The starting design is an antibody Fv set against 2,4-dihydroxyhept-2-ene-1,7-dioic acid aldolase from Pseudomonadales.

Target: MRPRRKPVQPRARRCASKEASLKASPEHGSEFLTLAANTTVVTENPSRLINRLCKHWGHKFPVRHDEREGEIQLGIGHCRLAVVEAGLEVSVAGESAEQLQQLQQVVADHLKRMASDEILDFSWRP

Starting design: VH: QVQLVQSGAEVKKPGASVKVSCKAFGYTFTDYIIHWVRQAPGQGLEWVGWIVPNNGNTNYAQKFQGRVTMTRDTSISTAYMELSRLRSDDTAVYYCAREDLLSGAFVIWGQGTMVTVSS VL: DIQMTQSPSSVSASVGDRVTIACRASESIGSYLNWYQQRPGKAPQLLIYAASKLQSGVPSRFSGSGSGTDFTLTINSLQPEDFATYYCQQDFLPPLTFGGGTKLEIK

Modelled complex:
């Protein structure tokens, strides 16, 4: 039984490129190895989604946001939102594959709740 | 096997304080927000507040602000709600509930703690 | 604060009936609306979250609809175990608020 802030070893420490793909963790000296996933979401109003999600979660979690970016320190990991050319870039990072999957699902579901008359499509990539 | 187990019933006099505990089992305590909800006899549900066990941040309904304190001890996976300056209309069953990550709703509830405030 | 108005406050119905319960928010809450069932002497149990999504283990005779300010819980073909009190609840913004409840009684 391990501390559940998993230092996942996908052999990342022996594969430097794997470590370079991990995001949202403090650099160096941290025991936290994070797994990340990203999606680009086509939307007509990415700033509105950032604002609504960050205001909703800002009552519970540390949040920073403006019209172009959002950051949310969820209990099970990290979520970053950014306005991009195609709409909204969503990035999540967690300590385990299970937490990452939960983050993907939770963040996607909440964005869908915020997008009352838009259909949002999520295609998560590492 | 996920469950929340609360401390036993309390009988208090007006002006006293009560501290109810809520011990978590079967999951990582710091991953989930704990809410407190009360129900006076024959009445509806009333939200008291929440605590984020990871960092201790709280949010209280305005009517309890200044009288309620929510805390947690992560070493024993336990949340607490303390209510001070008790009045007879604080007589209620007090529930703790875990906020579900996906739904955001209260899926796991403690069994409730009856607090009776009487002269 | 977001007030939740629930109607009716009570309803009498027979096994096999279809019952609808209404819930109105004082301002738009999107789909941040949950429905709970509470049997006497028991803690509440989640039925519906996000206005229309059925919680795991809840019978399909329960359904929810609505968004914004007007929401409905529907119970098709009532069963004896459905006689309980039902609460709507918004979880969009604190303070989280419940409707006043609807007591469903056997006719």
């Amino acid at each position: 039984m391990r501390p559940r802030r998993k230092p996942v070893q996908p052999r990342a420490r022996r594969c430097a490129s794997k470590e370079a793909s991990l995001k949202a963790s403090p650099e160096h000296g941290s025991e936290f190895l994070t797994l990340a996933a990203n999606t680009t979401v086509v939307t007509e109003n990415p700033s509105r989604l950032i604002n609504r999600l960050c205001k909703h979660w800002g009552h519970k979690f540390p949040v920073r946001h403006d019209e172009r970016e959002g950051e949310i320190q969820l209990g099970i990991g990290h979520c970053r939102l950014a306005v991009v050319e195609a709409g909204l870039e969503v990035s999540v990072a967690g300590e385990s594959a299970e937490q990452l999957q939960q983050l993907q699902q939770v963040v996607a579901d909440h964005l869908k709740r915020m997008a009352s008359d838009e259909i949002l499509d999520f295609s998560w990539r590492p | 096997q996920v469950q929340l187990v609360q401390s036993g019933a309390e009988v208090k006099k007006p002006g006293a304080s009560v501290k109810v505990s809520c011990k978590a089992f079967g999951y990582t305590f710091t991953d989930y927000i704990i809410h407190w909800v009360r129900q006076a006899p024959g009445q509806g549900l009333e939200w008291v507040g929440w605590i984020v066990p990871n960092n201790g941040n709280t949010n209280y309904a305005q009517k309890f602000q200044g009288r309620v304190t929510m805390t947690r001890d992560t070493s024993i996976s336990t949340a607490y709600m303390e209510l001070s300056r008790l009045r007879s209309d604080d007589t209620a069953v007090y529930y703790c509930a875990r906020e579900d990550l996906l739904s955001g709703a209260f899926v796991i509830w403690g069994q409730g703690t009856m607090v009776t405030v009487s002269s | 604060d977001i007030q939740m108005t629930q109607s009716p406050s009570s309803v009498s119905a027979s096994v096999g009936d279809r019952v609808t319960i209404a819930c109105r928010a004082s301002e738009s809450i999107g789909s941040y609306l949950n429905w709970y069932q509470q049997r006497p002497g028991k803690a509440p149990q989640l039925l519906i979250y996000a206005a229309s999504k059925l919680q795991s283990g809840v019978p399909s005779r329960f359904s929810g609809s609505g968004s914004g300010t007007d929401f409905t819980l529907t119970i098709n073909s009532l069963q004896p175990e459905d006689f309980a009190t039902y609460y709507c609840q918004q979880d969009f913004l604190p303070p989280l608020t419940f409707g006043g409840g609807t007591k469903l009684e056997i006719k």

Every structure and binding outcome here is computed, and none comes from measurement. Binder residues are marked HC (heavy chain) or LC (light chain), and unmarked residues are the target's. Numbering runs sequentially along each chain.

HC Glu99 forms a salt bridge with Lys60, against which HC Ile33 and HC Trp50 also rest. LC Tyr32 nestles among His56, His110, Arg113 and Met114, while LC Lys53 pairs with Asp109.

## HC Glu99Tyr

How does HC Glu99Tyr, in CDR-H3, alter the interaction?

Prediction: It is diminished. Neutral tyrosine cannot keep the salt bridge to Lys60, which may be why the mutant has no reliable pose.

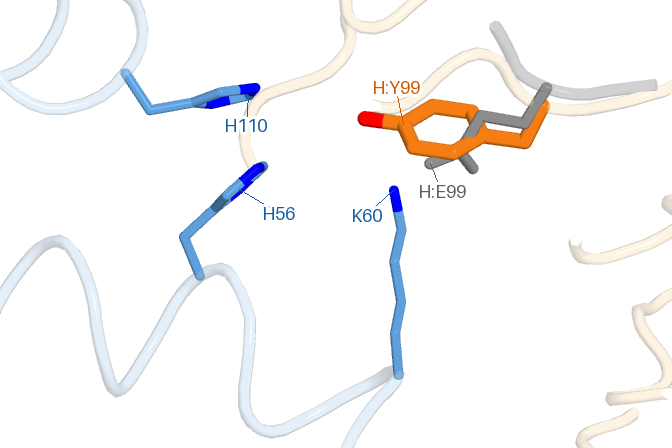
HC Glu99Tyr overlaid on the parent pose, with the old side chain gray, the new orange, and target His56, Lys60 and His110 blue. In every panel, a dashed line is a polar contact in that particular model; the text goes by what most predictions agree on, which may be fewer bonds.

## HC Glu99Lys

Is HC Glu99Lys an upgrade or a downgrade for binding?

Prediction: A steep downgrade. The mutant cannot be placed with confidence. A positive charge replaces the partner of Lys60, probably turning attraction into repulsion.

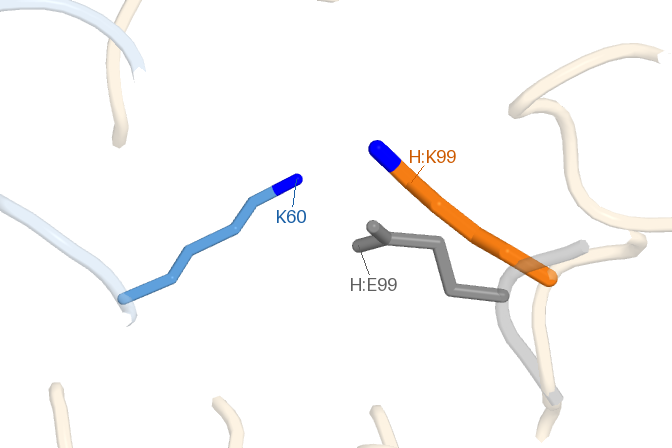
HC Glu99Lys overlaid on the parent pose beside Lys60.

## HC Leu102Pro

Does HC Leu102Pro, in CDR-H3, tend to improve or spoil binding?

Prediction: It tends to improve it. Packing moves from Gln105 to Val106, the backbone hydrogen bond to Arg113 survives, and LC Tyr32 gains one to the His110 backbone. Proline may steady the loop against a more hydrophobic partner. This mutant becomes the parent sequence.

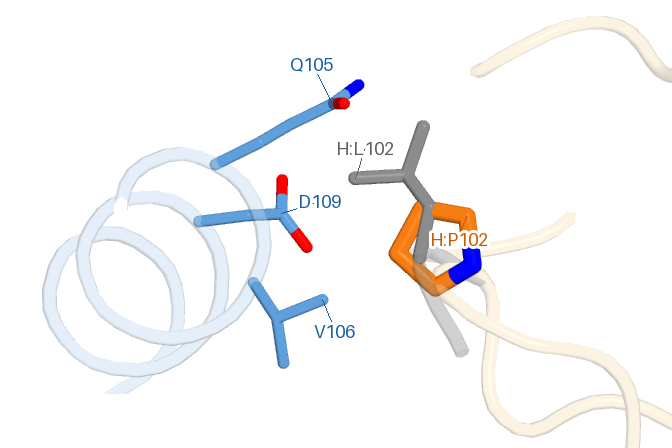
HC Leu102Pro with Gln105, Val106 and Asp109.

## LC Gly30Ser

What does LC Gly30Ser, in CDR-L1, do to the interaction?

Prediction: It leaves it about the same. Glycine only grazes Arg52 and Arg113, whereas serine hydrogen-bonds to the Arg113 backbone. Other changes seem to cancel: HC Tyr32 gains a bond to Gln102, for instance, while LC Tyr32 loses its bond to the His110 backbone. Glycine stays.

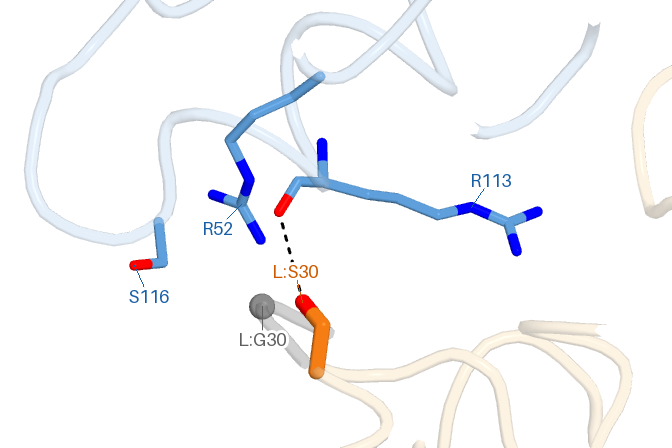
LC Gly30Ser with Arg52, Arg113 and Ser116.

## LC Ala50Asp

Is LC Ala50Asp, in CDR-L2, a step up or down?

Prediction: A long step down. Alanine lies against Arg113, and aspartate yields no dependable pose despite its complementary charge. Perhaps the spot is too tight or too buried for a carboxylate.

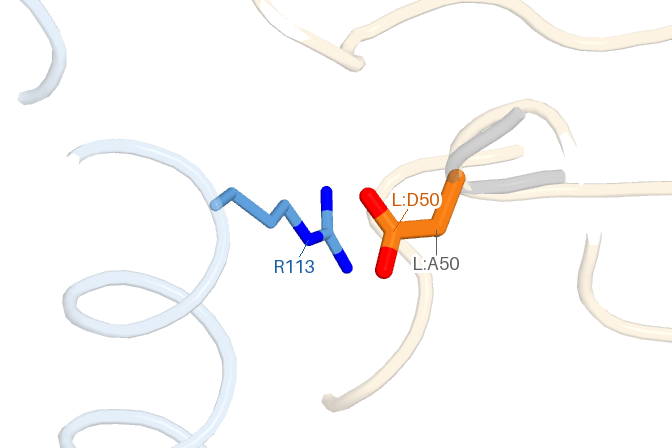
LC Ala50Asp beside Arg113.

## HC Pro102Tyr and HC Phe106Asp

Do HC Pro102Tyr and HC Phe106Asp, both in CDR-H3, improve or spoil binding?

Prediction: They improve it. Proline packs only against Val106; tyrosine adds Phe61, Leu74 and Ile76 and hydrogen-bonds to the Gly75 and Ile76 backbone. Its own backbone bonds to His110 in place of Arg113. HC position 106 has no lasting target contact before or after, so its share is unclear. Both substitutions enter the parent sequence.

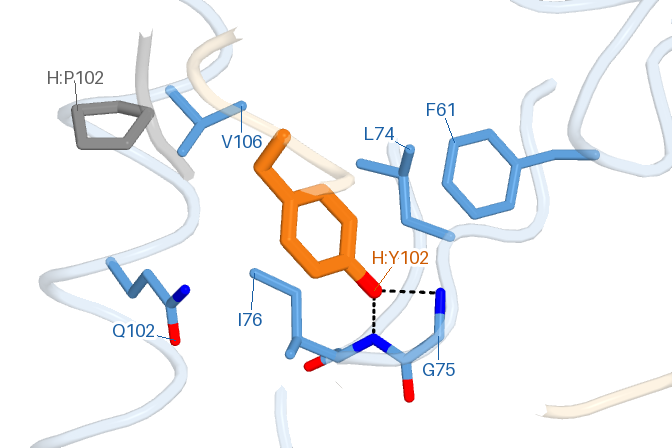
HC Pro102Tyr, the old binder overlaid on the new pose, with Phe61, Leu74, Gly75, Ile76 and Val106.

## HC Ser103Asp and LC Tyr32Ser

How do HC Ser103Asp in CDR-H3 and LC Tyr32Ser in CDR-L1 change the interaction?

Prediction: It is greatly diminished. No trustworthy pose emerges. In the parent sequence, the HC Ser103 backbone bonds to Arg113, and LC Tyr32 packs broadly and bonds to His110. Losing that ring is a plausible cause, though neither substitution is tested alone.

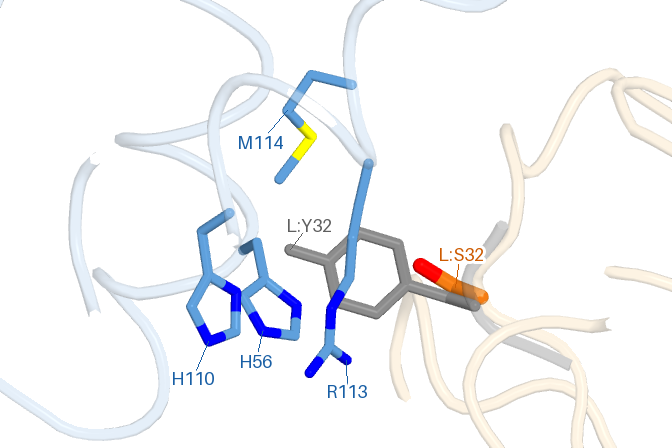
LC Tyr32Ser overlaid on the parent pose, with His56, His110, Arg113 and Met114.

## LC Gly30Ser revisited

On the current parent sequence, is LC Gly30Ser an upgrade or a downgrade?

Prediction: A downgrade. Serine now hydrogen-bonds to Arg52, which glycine merely brushes, but LC Ser31 loses its backbone-to-backbone bond with Arg113. The same substitution can fare differently in a new background.

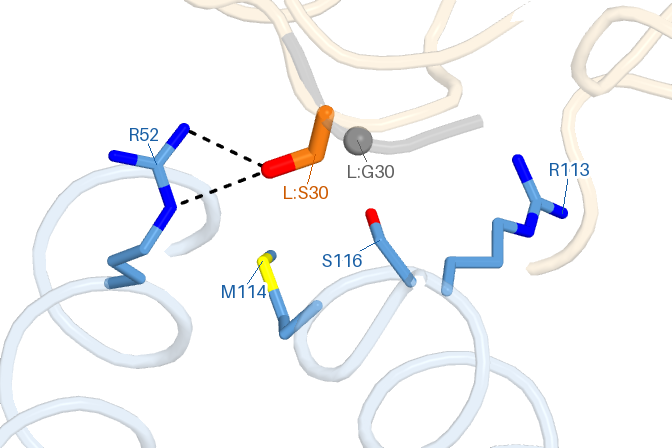
LC Gly30Ser with Arg52, Arg113, Met114 and Ser116.

## HC Tyr102Val

Does HC Tyr102Val tend to help or spoil binding?

Prediction: It tends to spoil it. Valine keeps Ile76 and Val106 and bonds through its backbone to Trp57, but gives up Phe61, Leu74 and tyrosine's hydrogen bonds. It seems too short to span the patch.

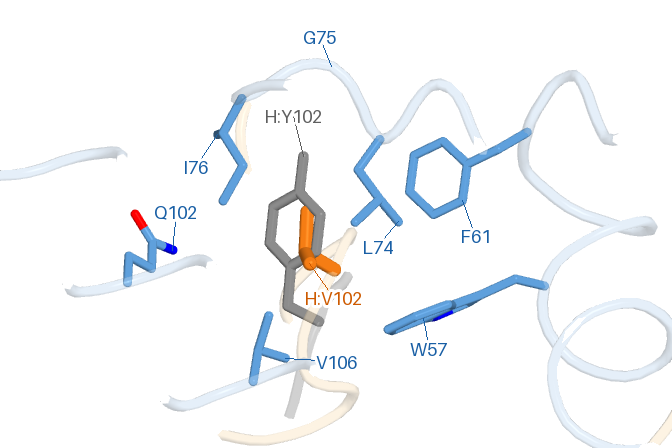
HC Tyr102Val with Trp57, Phe61, Leu74, Ile76 and Val106.

## LC Ser31Asn

How does LC Ser31Asn, in CDR-L1, affect the interaction?

Prediction: It is diminished. Asparagine still touches and hydrogen-bonds to Arg113, but the backbone-to-backbone bond disappears. LC Ala50 also leaves Arg113, and LC Lys53 loses Asp109, suggesting that the larger side chain unsettles its neighbours.

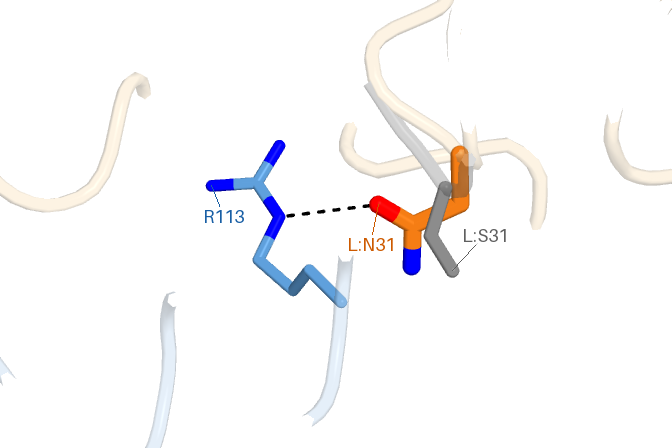
LC Ser31Asn beside Arg113.

## LC Gly30Gln

Is LC Gly30Gln an upgrade or a downgrade?

Prediction: A downgrade. Unlike glycine, glutamine packs against Arg52 and hydrogen-bonds to it. However, LC Phe92 loses its contact there and LC Ser31 lets go of Arg113, apparently a poor exchange.

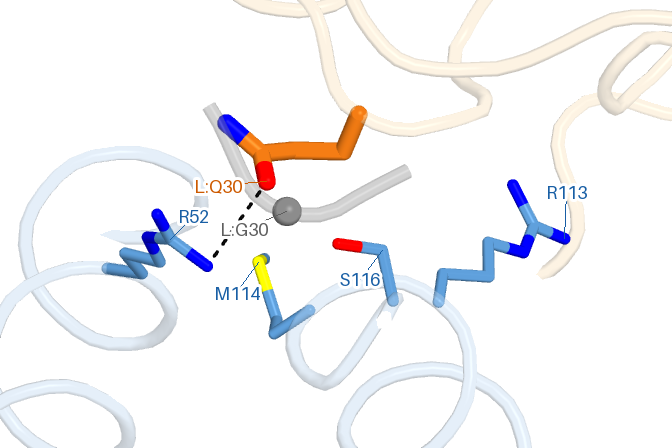
LC Gly30Gln with Arg52, Arg113, Met114 and Ser116.

## HC Asp31Asn

Would you expect HC Asp31Asn, in CDR-H1, to improve or spoil binding?

Prediction: It improves it greatly. The substitution removes a negative charge with little change in shape. Neither residue holds a steady target contact here, so the contacts do not explain the gain. This mutant becomes the parent sequence.

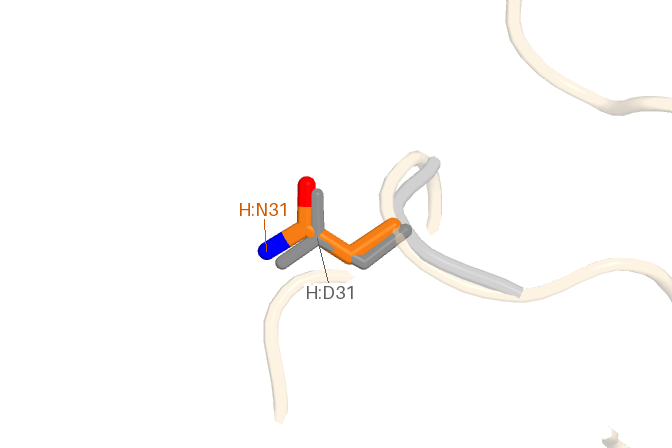
HC Asp31Asn, with no target residue near enough to draw.

## HC Leu101Lys and LC Ser31Arg

How do HC Leu101Lys, in CDR-H3, and LC Ser31Arg together alter the interaction?

Prediction: It is diminished. Lysine retains leucine's contact with Phe61, while arginine keeps serine's hold on Arg113 and adds bonds to the backbone of Lys112, Ala115 and Ser116. These contacts leave the decline unexplained, though extra positive charge may suit this basic surface poorly.

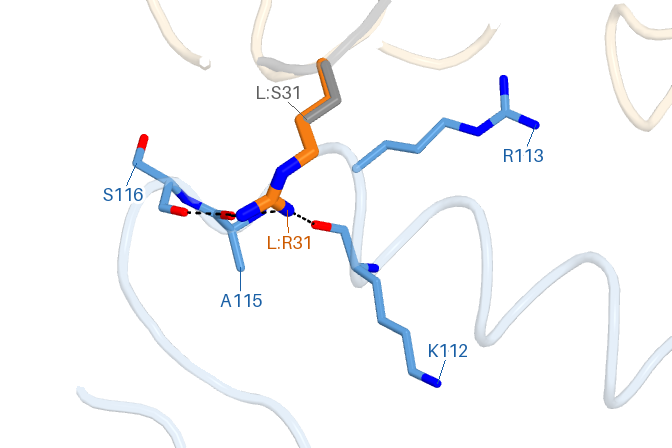
LC Ser31Arg with Lys112, Arg113, Ala115 and Ser116.

## HC Tyr102Pro and LC Ser31Asp

Is HC Tyr102Pro with LC Ser31Asp a step up or down?

Prediction: Far down. The mutant's placement is uncertain. Proline lacks tyrosine's reach across the hydrophobic patch, and aspartate may disturb serine's fit against Arg113; their effects cannot be separated.

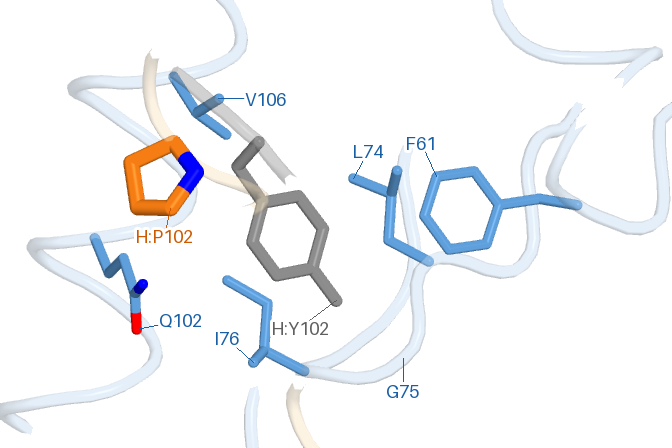
HC Tyr102Pro with Phe61, Leu74, Gly75, Ile76 and Val106.

## HC Tyr102Asp

Does HC Tyr102Asp tend to improve or spoil binding?

Prediction: It spoils it badly. Tyrosine's packing and hydrogen bonds give way to a glancing contact with Val106, and the binder shifts. A short, charged side chain probably suits this hydrophobic patch poorly.

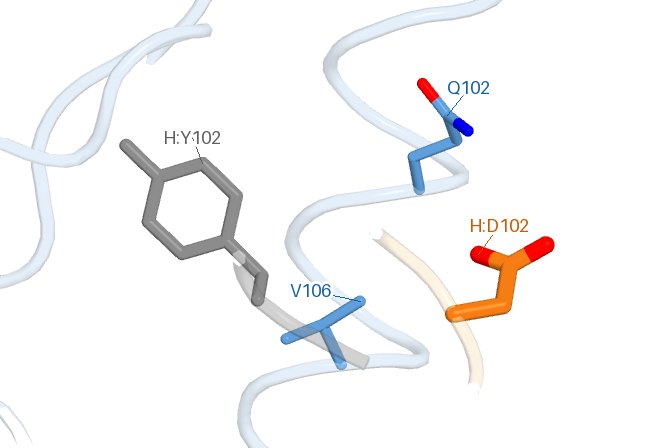
HC Tyr102Asp, the old binder overlaid on the new pose, with target Gln102 and Val106.

## LC Tyr32Ala and LC Lys53Val

What do LC Tyr32Ala and, in CDR-L2, LC Lys53Val do to the interaction?

Prediction: It is sharply diminished. The ring's contacts around His110 and the salt bridge to Asp109 both vanish. Neither replacement engages the target steadily, and the pose moves. Either loss could contribute.

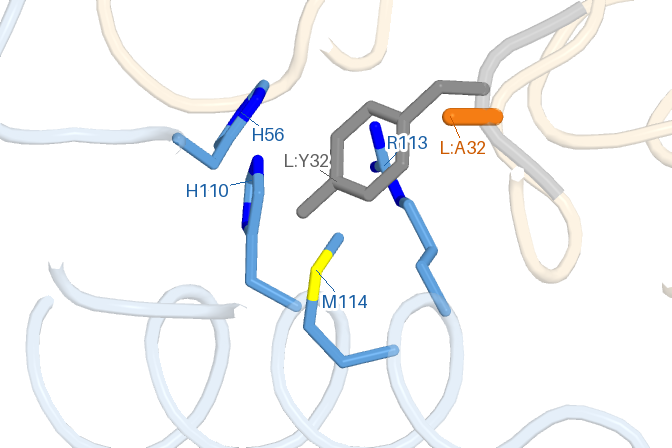
LC Tyr32Ala with His56, His110, Arg113 and Met114.

## HC Tyr102Phe and LC Gly30Ser

Is HC Tyr102Phe with LC Gly30Ser an upgrade or a downgrade?

Prediction: A downgrade. Phenylalanine keeps the ring's packing and adds Trp57 but, lacking the hydroxyl, loses the bonds to Gly75 and Ile76. Serine again bonds to Arg52 while LC Ser31 loses its backbone pairing with Arg113. Since that substitution has already hurt alone, the hydroxyl's value remains uncertain.

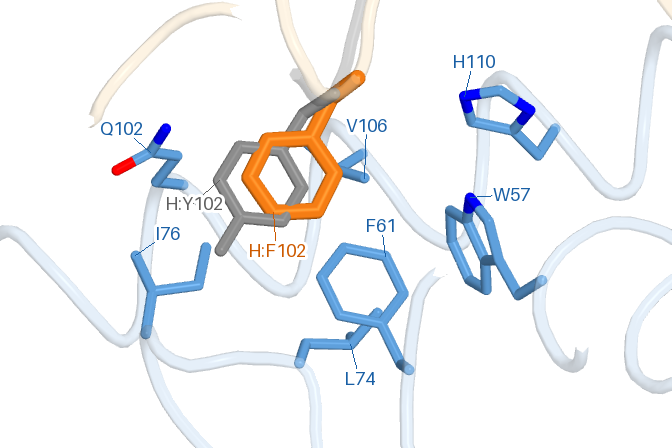
HC Tyr102Phe with Trp57, Phe61, Leu74, Ile76, Val106 and His110.

## What the target wants

The best design overall carries HC Asp31Asn, HC Leu102Tyr and HC Phe106Asp, and is predicted to bind far better than the start.

Final design: VH: QVQLVQSGAEVKKPGASVKVSCKAFGYTFTNYIIHWVRQAPGQGLEWVGWIVPNNGNTNYAQKFQGRVTMTRDTSISTAYMELSRLRSDDTAVYYCAREDLYSGADVIWGQGTMVTVSS VL: DIQMTQSPSSVSASVGDRVTIACRASESIGSYLNWYQQRPGKAPQLLIYAASKLQSGVPSRFSGSGSGTDFTLTINSLQPEDFATYYCQQDFLPPLTFGGGTKLEIK

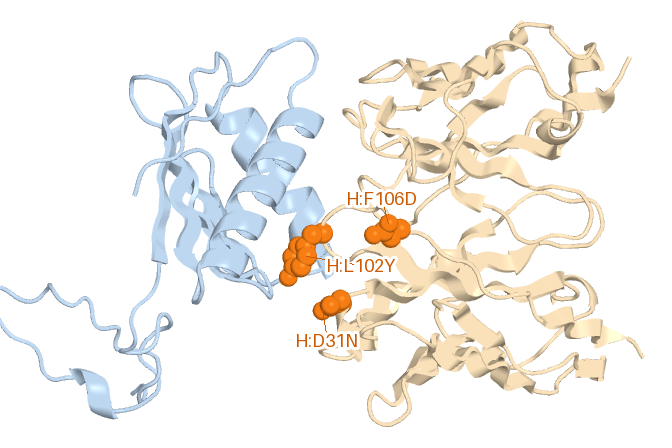
The final complex, with the target pale blue, the binder pale orange and the changed side chains as orange spheres.

The predictions favor tyrosine at HC 102, where a ring can cover Phe61, Leu74, Ile76 and Val106 and a hydroxyl can reach the target backbone. They also favor an acid at HC 99, opposite Lys60. Asparagine is preferred to aspartate at HC 31 for no visible reason, while HC Asp106 is never assessed alone.

Around Arg113, they favor small residues: LC Gly30, LC Ser31 and LC Ala50. The aromatic LC Tyr32 and the basic LC Lys53 look worth keeping, although that evidence comes from paired substitutions.

They argue against a short or acidic side chain at HC 102, a positive charge facing Lys60, an acid at LC 50, and new CDR-L1 hydrogen bonds that cost the backbone pairing with Arg113.